# Nanobody design against the flagellar protein FliS

Target, FliS: MSFAHNQAMSAYRTAAAQVPPNVAVVKLYDLAIRSIRLAIVSLGEGKVEDTYIAVNKACQVLRGLTSNLRFSPDNDMADTLKSTYVANMIALHTAFGKPDAARRYAQIAEGLLELRNAWADIAGMPRAKSLLQRSTSNAVRTPL

Starting nanobody, numbered sequentially along the chain: EVQLVESGGGLVQAGGSLRLSCVASGIDIESLWLAWYRQPPGNERDWVATILDDEIRLADSVKGRFTVSRDNAKNTLYLQMNSLEPEDTATYYCWDFVRNIWGQGTLVTVSS

The two are predicted to dock like this:
């Protein structure tokens, strides 16, 4: 087996391993987003303890995503993702008990959904629908 | 500006039925995070029902008697109330709990 063939097989294995199971990552994002949606619904129903439980579950999923990152000195993608997950966990805890908590949870979930859809594009999976309607679409519809 | 307007309240005898409407303007209703609440005279507002996408959630006190539906073409949320009891007497509100927007309320009175 030639040296060039061995280099080609090594490059193939590296490329195939560069992106871990993207479907599993998308499913973990979906679990985190579903937990935040439950927090919003529980808050809208006046169920404060259920809200807290759902927020904590979302944070546990984000910690799980963080723990499974593979860091490399040649690639800062894992560092960027870690910073993003930590920021979202902080945002979830900071919003708890605030008068605008439901709005903050919805915005956090929307940001995670954007990331989820980026992974879904790579994995060849369908994109999930936005949780928020953009207000400018209604303004544009008004006739002159 | 997003607005919610309830209607359909009135006087009804115990055992009767009534359908409330909540019309949204300024946004498509399917983008809202909507709940029905009610405020009995002299009491706090109580959660009645929530709709999110296709999932409907009901307070235990109204399960089997109330249903919720949404007509996206009319931008309207409905609360169908059956087997009404005097304890259902309240002002009924729809609420977007993400945007914190309340309707003005519609009064339902259930007589003995």

All structures and binding effects here were computed, and none has been tested experimentally.

## CDR contacts with the helices and tail

The first edit, p.Thr50Arg in CDR2, was predicted to leave binding about unchanged. Threonine's hydrogen bond to FliS Glu45 became a salt bridge, but the pose shifted, and the binder's Arg57 and Phe97 lost packing on the target's Val41. Gains and losses may have cancelled, and the starting sequence remained the working design.

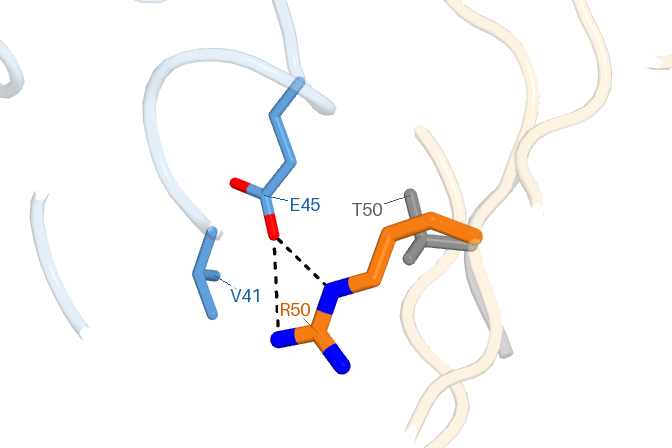
The p.Thr50Arg site beside FliS Val41 and Glu45, with the old binder laid onto the new pose, the old side chain gray, the new one orange and target residues blue. Only one of the repeated predictions is pictured each time, with dashes for its possible hydrogen bonds; the discussion ignores those that don't recur across predictions.

The pair p.Asp28Asn/p.Arg99His was predicted to weaken binding severely. Asp28 in CDR1 had made no consistent contact, and Arg99 in CDR3 had only grazed FliS Leu132, yet the variant could not be placed reliably on the target. Such sparse contacts did not explain the result.

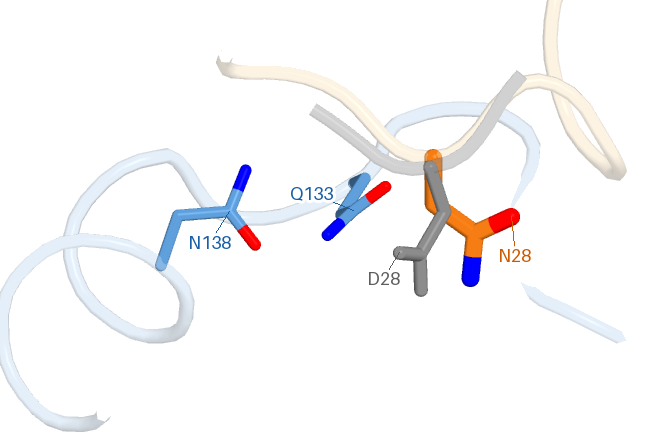
The p.Asp28Asn edit, overlaid on the earlier pose near FliS Gln133 and Asn138.

For p.Ser31Val in CDR1, the predicted effect was negative. Both side chains packed against Gln133 in the target's C-terminal tail, but the pose moved with valine. A purely nonpolar group may have suited this polar stretch less well than a hydroxyl.

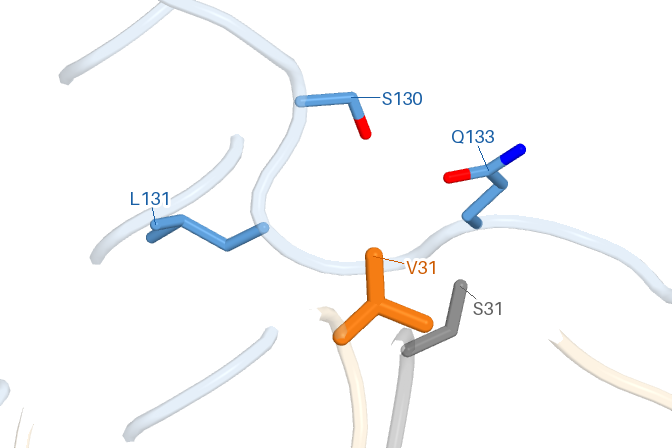
The p.Ser31Val edit beside FliS Ser130, Leu131 and Gln133.

In CDR2, p.Asp53Pro/p.Arg57Phe was predicted to diminish binding greatly. Asp53 had formed a salt bridge with FliS Arg37, and Arg57 one with FliS Glu45, while also lying near the like-charged Lys47 of the target. Neither replacement could keep its ion pair, and no dependable pose emerged. Either edit, or both, could have been responsible.

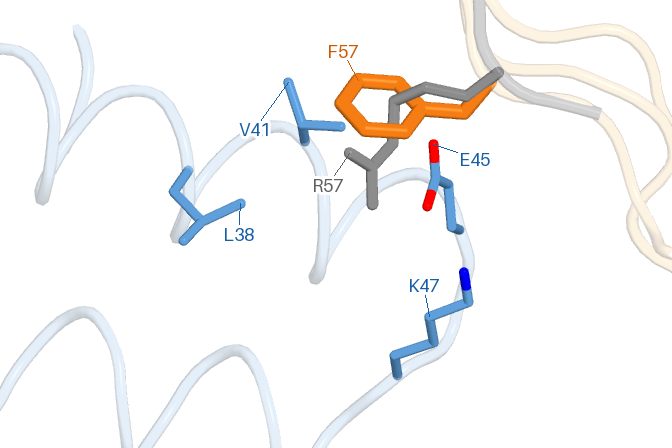
The p.Arg57Phe edit, overlaid on the earlier pose near FliS Leu38, Val41, Glu45 and Lys47.

## Position 35 and the helix around Gly44

The variant p.Ala35Gln was predicted to strengthen binding and became the working design. Alanine, at the end of CDR1, had hardly reached FliS Gly44. Glutamine packed against it and hydrogen-bonded to the backbone of FliS Val41. Glycine leaves a helix surface open, which probably gave the longer amide side chain room to reach the main chain. The binder's Asp28 and Glu30 also gained salt bridges to FliS Lys129, although its Phe97 lost some packing.

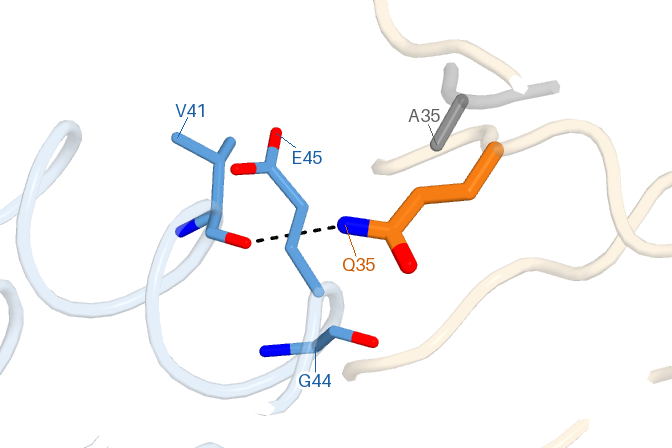
The p.Ala35Gln edit beside FliS Val41, Gly44 and Glu45.

## CDR1 and the C-terminal tail

No appreciable change in binding was predicted for p.Ile27Arg. Arginine kept isoleucine's packing on FliS Gln133 and added hydrogen bonds to the backbone of the target's Leu132 and Gln133. Such bonds to a loop may have done little more than replace bonds to water, and the edit was not kept.

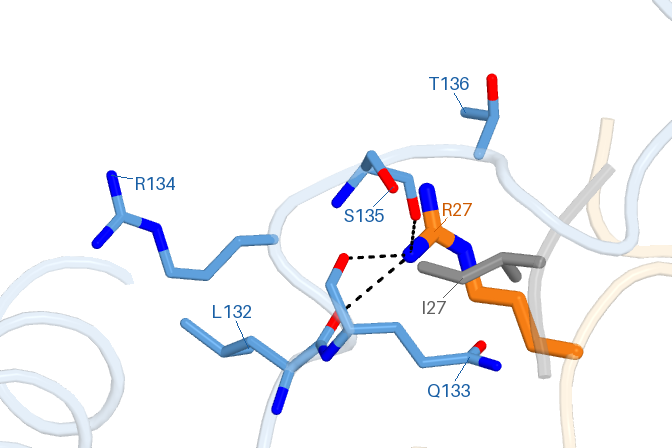
The p.Ile27Arg edit beside the FliS segment from Leu132 to Thr136.

Binding was predicted to weaken with p.Ser31Asp. Where serine had lightly brushed the tail, aspartate packed on FliS Gln133 and formed a salt bridge with FliS Lys129. However, the binder's Asp28 lost its bridge to that lysine, and its Leu52 came away from FliS Arg37. The new charge seemed to compete for a partner that was already taken.

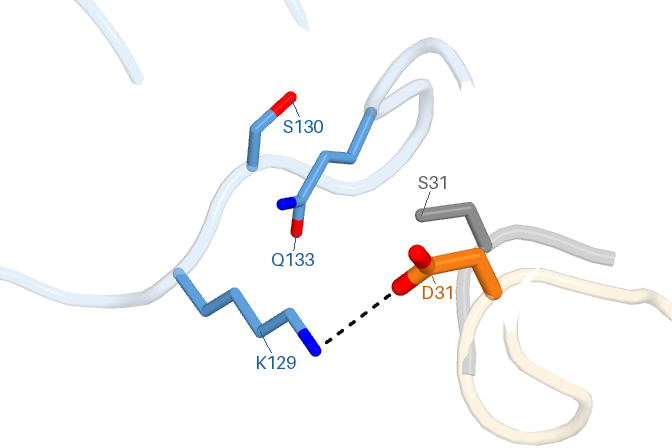
The p.Ser31Asp edit beside FliS Lys129, Ser130 and Gln133.

The predicted effect of p.Asp28Leu was negative. The salt bridge to FliS Lys129 gave way to glancing contacts with the target's Ala139 and Arg141, and the binder's Ile27 stopped packing on FliS Gln133. Leucine apparently found no hydrophobic surface to repay the lost charge pair.

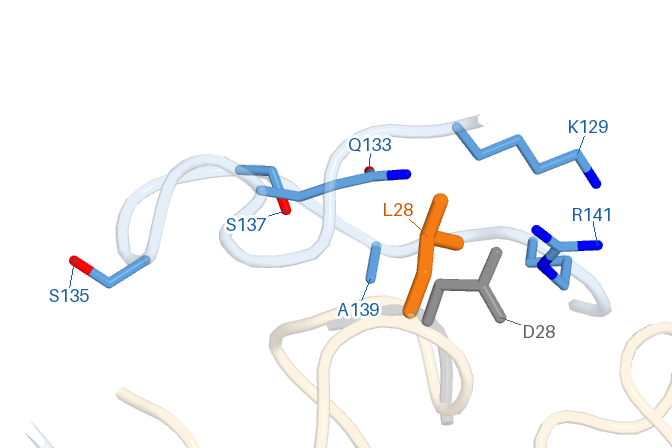
The p.Asp28Leu edit among FliS Lys129, Gln133, Ala139 and Arg141.

With p.Asp28Asn/p.Asp53Arg, binding was predicted to weaken sharply. The two aspartates had paired with FliS Lys129 and Arg37, respectively, and without them the binder had no reliable placement. Arginine at position 53 would have faced a like charge, a plausible contributor, though its effect was not separated from that of the asparagine.

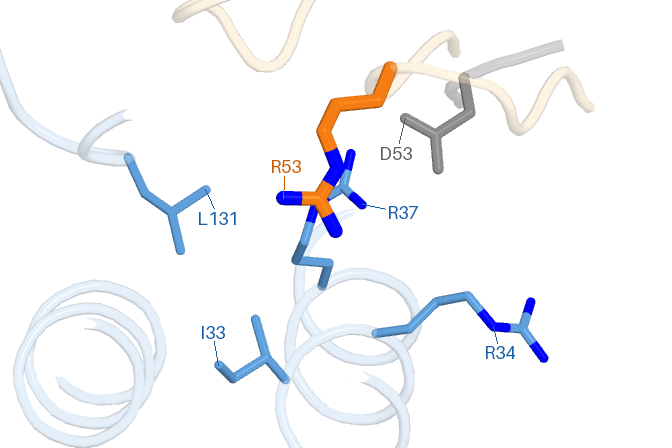
The p.Asp53Arg edit, overlaid on the earlier pose near FliS Arg34 and Arg37.

## The surface around Arg37 and the neighboring tail

The CDR1 edit p.Trp33Tyr had an essentially neutral predicted effect. Tryptophan had covered FliS Arg37, Ile40 and Val41, whereas tyrosine lost the valine contact. The full double ring therefore appeared dispensable, but the working design stayed as it was.

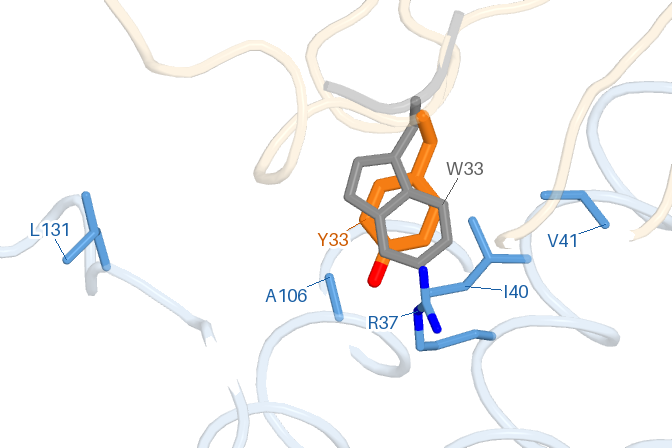
The p.Trp33Tyr edit beside FliS Arg37, Ile40 and Val41.

For p.Ser31Gly, the predicted effect was strongly negative. Serine had only skimmed FliS Ser130, Leu131 and Gln133, and glycine still skimmed the last, but the pose shifted. The binder lost the Asp28 salt bridge, the Gln35 hydrogen bond and the packing of Thr50 on FliS Val41. Glycine's flexibility may have unsettled CDR1, which would explain such distant losses.

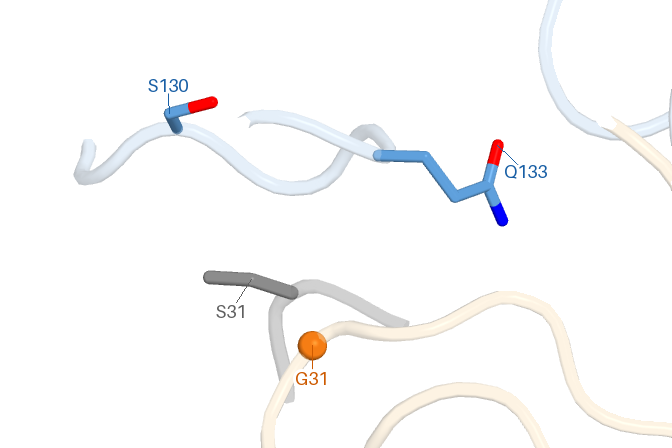
The p.Ser31Gly edit beside FliS Ser130 and Gln133.

The edit p.Asp53Glu was predicted to diminish binding. Glutamate kept the salt bridge to FliS Arg37, packed against that residue and added a bridge to FliS Arg34, while the binder's Ile27 lost its packing on the tail. The local contacts did not account for the decline, although the longer side chain may have fitted less comfortably.

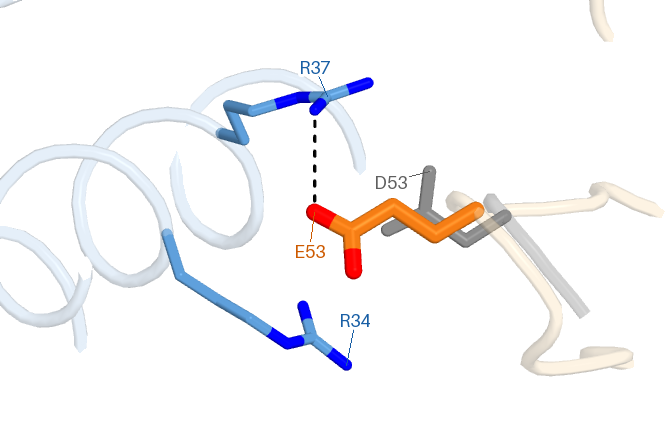
The p.Asp53Glu edit beside FliS Arg34 and Arg37.

Binding was predicted to strengthen with p.Trp33Phe, which was carried into the working design. Of tryptophan's partners, phenylalanine kept only FliS Ile40, and the binder's Arg57 lost its packing on FliS Val41. These losses offered no direct explanation. Since tyrosine had been neutral, a smaller ring with no polar group may have suited this hydrophobic spot best.

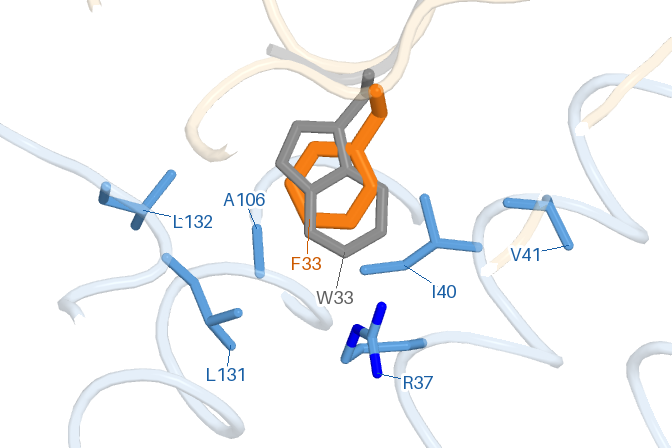
The p.Trp33Phe edit beside FliS Arg37, Ile40 and Val41.

The variant p.Ser31Thr was predicted to bind about as well as the working design and was not retained. Serine, which by then hydrogen-bonded to the backbone of FliS Ser130, gave way to a threonine that packed on the target's Lys129 and Gln133 without that bond. Set beside valine, aspartate and glycine, this suggested a preference for a small, uncharged side chain bearing a hydroxyl.

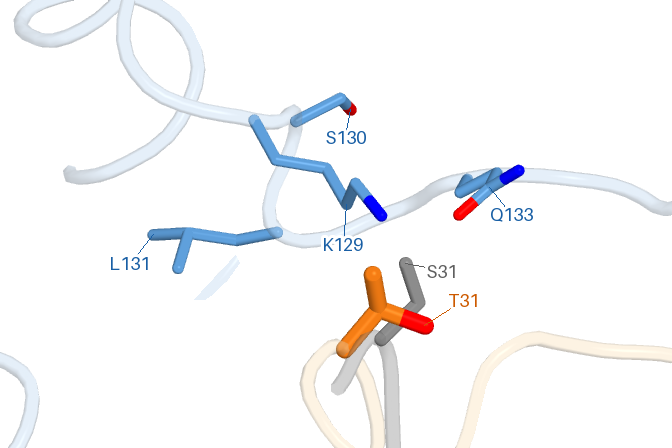
The p.Ser31Thr edit beside FliS Lys129, Ser130, Leu131 and Gln133.

## CDR2 and the target's Arg34

The combination p.Asp28Pro/p.Glu55Trp was predicted to weaken binding drastically. In this working design Asp28 lay only loosely against FliS Lys129 and Gln133, while Glu55 formed a salt bridge with FliS Arg34. The variant yielded no trustworthy pose. Proline could have distorted CDR1 and tryptophan removed a complementary charge, but their shares were unknown.

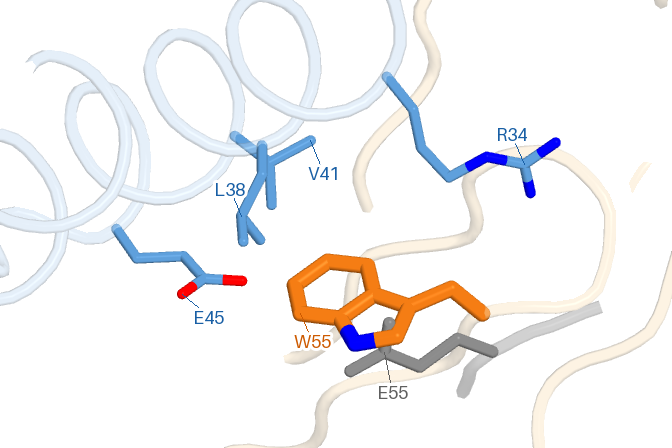
The p.Glu55Trp edit near FliS Arg34, Leu38, Val41 and Glu45.

A negative effect was predicted for p.Ile27Thr/p.Glu55Arg. Threonine only brushed FliS Gln133, where isoleucine had packed, and arginine made no lasting contact in place of glutamate's bridge to FliS Arg34. The binder's Leu52 and Asp53 also lost contact with that target arginine, consistent with charge repulsion, though both edits may have contributed.

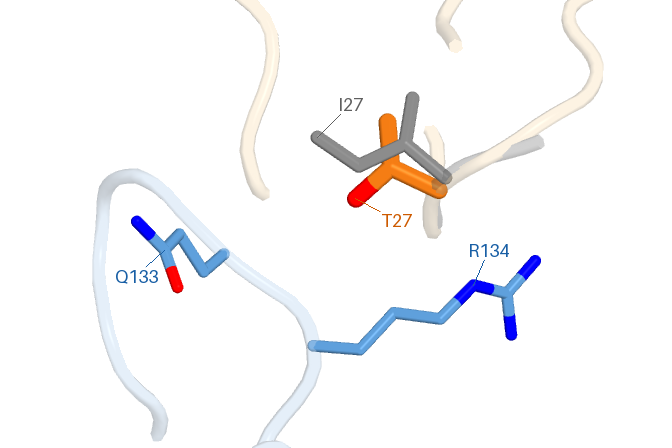
The p.Ile27Thr edit beside FliS Gln133 and Arg134.

On its own, p.Asp53Tyr was predicted to diminish binding substantially. Aspartate had been bridging both Arg34 and Arg37 of FliS. Tyrosine packed against them but could not balance their charge, and the binder's Leu52 lost its contact with FliS Arg34. Together with the glutamate result, this suggested that the site called for both a negative charge and a short side chain.

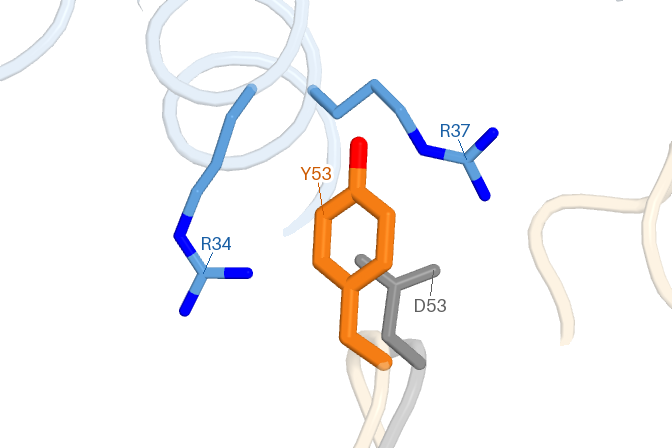
The p.Asp53Tyr edit beside FliS Arg34 and Arg37.

## CDR3 and the patch around Leu43

The CDR3 pair p.Trp95Asn/p.Phe97Ile was predicted to boost binding and joined the working design. Neither tryptophan nor asparagine at position 95 made a steady target contact here, and isoleucine packed on FliS Leu43, Gly44 and Ala102 just as phenylalanine had. Elsewhere, the binder's Phe33 gained packing on FliS Arg37, and its Gln35 on FliS Val41. Reduced bulk may have let these neighbors settle closer, but neither edit could be credited alone.

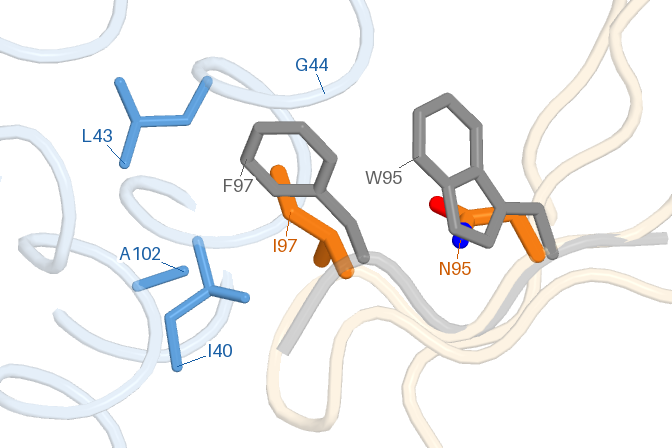
The p.Trp95Asn/p.Phe97Ile edits beside FliS Ile40, Leu43, Gly44 and Ala102.

## The whole interface

The best design overall carried p.Trp33Phe/p.Ala35Gln/p.Trp95Asn/p.Phe97Ile. It was predicted to bind far more strongly than the starting nanobody, and its interface was modeled with confidence.

Final nanobody: EVQLVESGGGLVQAGGSLRLSCVASGIDIESLFLQWYRQPPGNERDWVATILDDEIRLADSVKGRFTVSRDNAKNTLYLQMNSLEPEDTATYYCNDIVRNIWGQGTLVTVSS

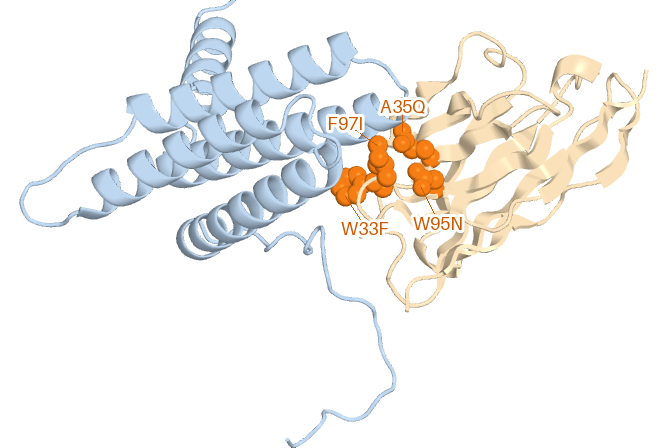
The whole final complex, with FliS pale blue, the nanobody pale orange and the side chains that differ from the start as orange spheres.

## What FliS asks of a binder

At the center, the predictions favored moderately sized nonpolar side chains against the target's Ile40, Val41, Leu43, Ala102 and Ala106, supplied by the binder's Phe33, Leu52, Ile97 and Val98. They also favored glutamine at binder position 35, which reached the helix backbone, as did the unedited Tyr37. The smaller Asn95 and Ile97 were supported only as a pair.

Around this core, the models favored complementary charges. The short Asp53, alongside Glu55, faced FliS Arg34 and Arg37, while Asp28 and Glu30 faced FliS Lys129. The target's Glu45 was met by the binder's Thr50 and Arg57, and a second arginine there added nothing. Along the tail, binder position 31 suited serine or threonine, and position 27 accepted isoleucine or arginine against FliS Gln133.

The predictions argued against removing the acidic side chains, lengthening Asp53, or placing glycine, valine or aspartate at position 31. Extra salt bridges and hydrogen bonds were not enough in themselves, and were best judged by whether the rest of the modeled interface stayed in place.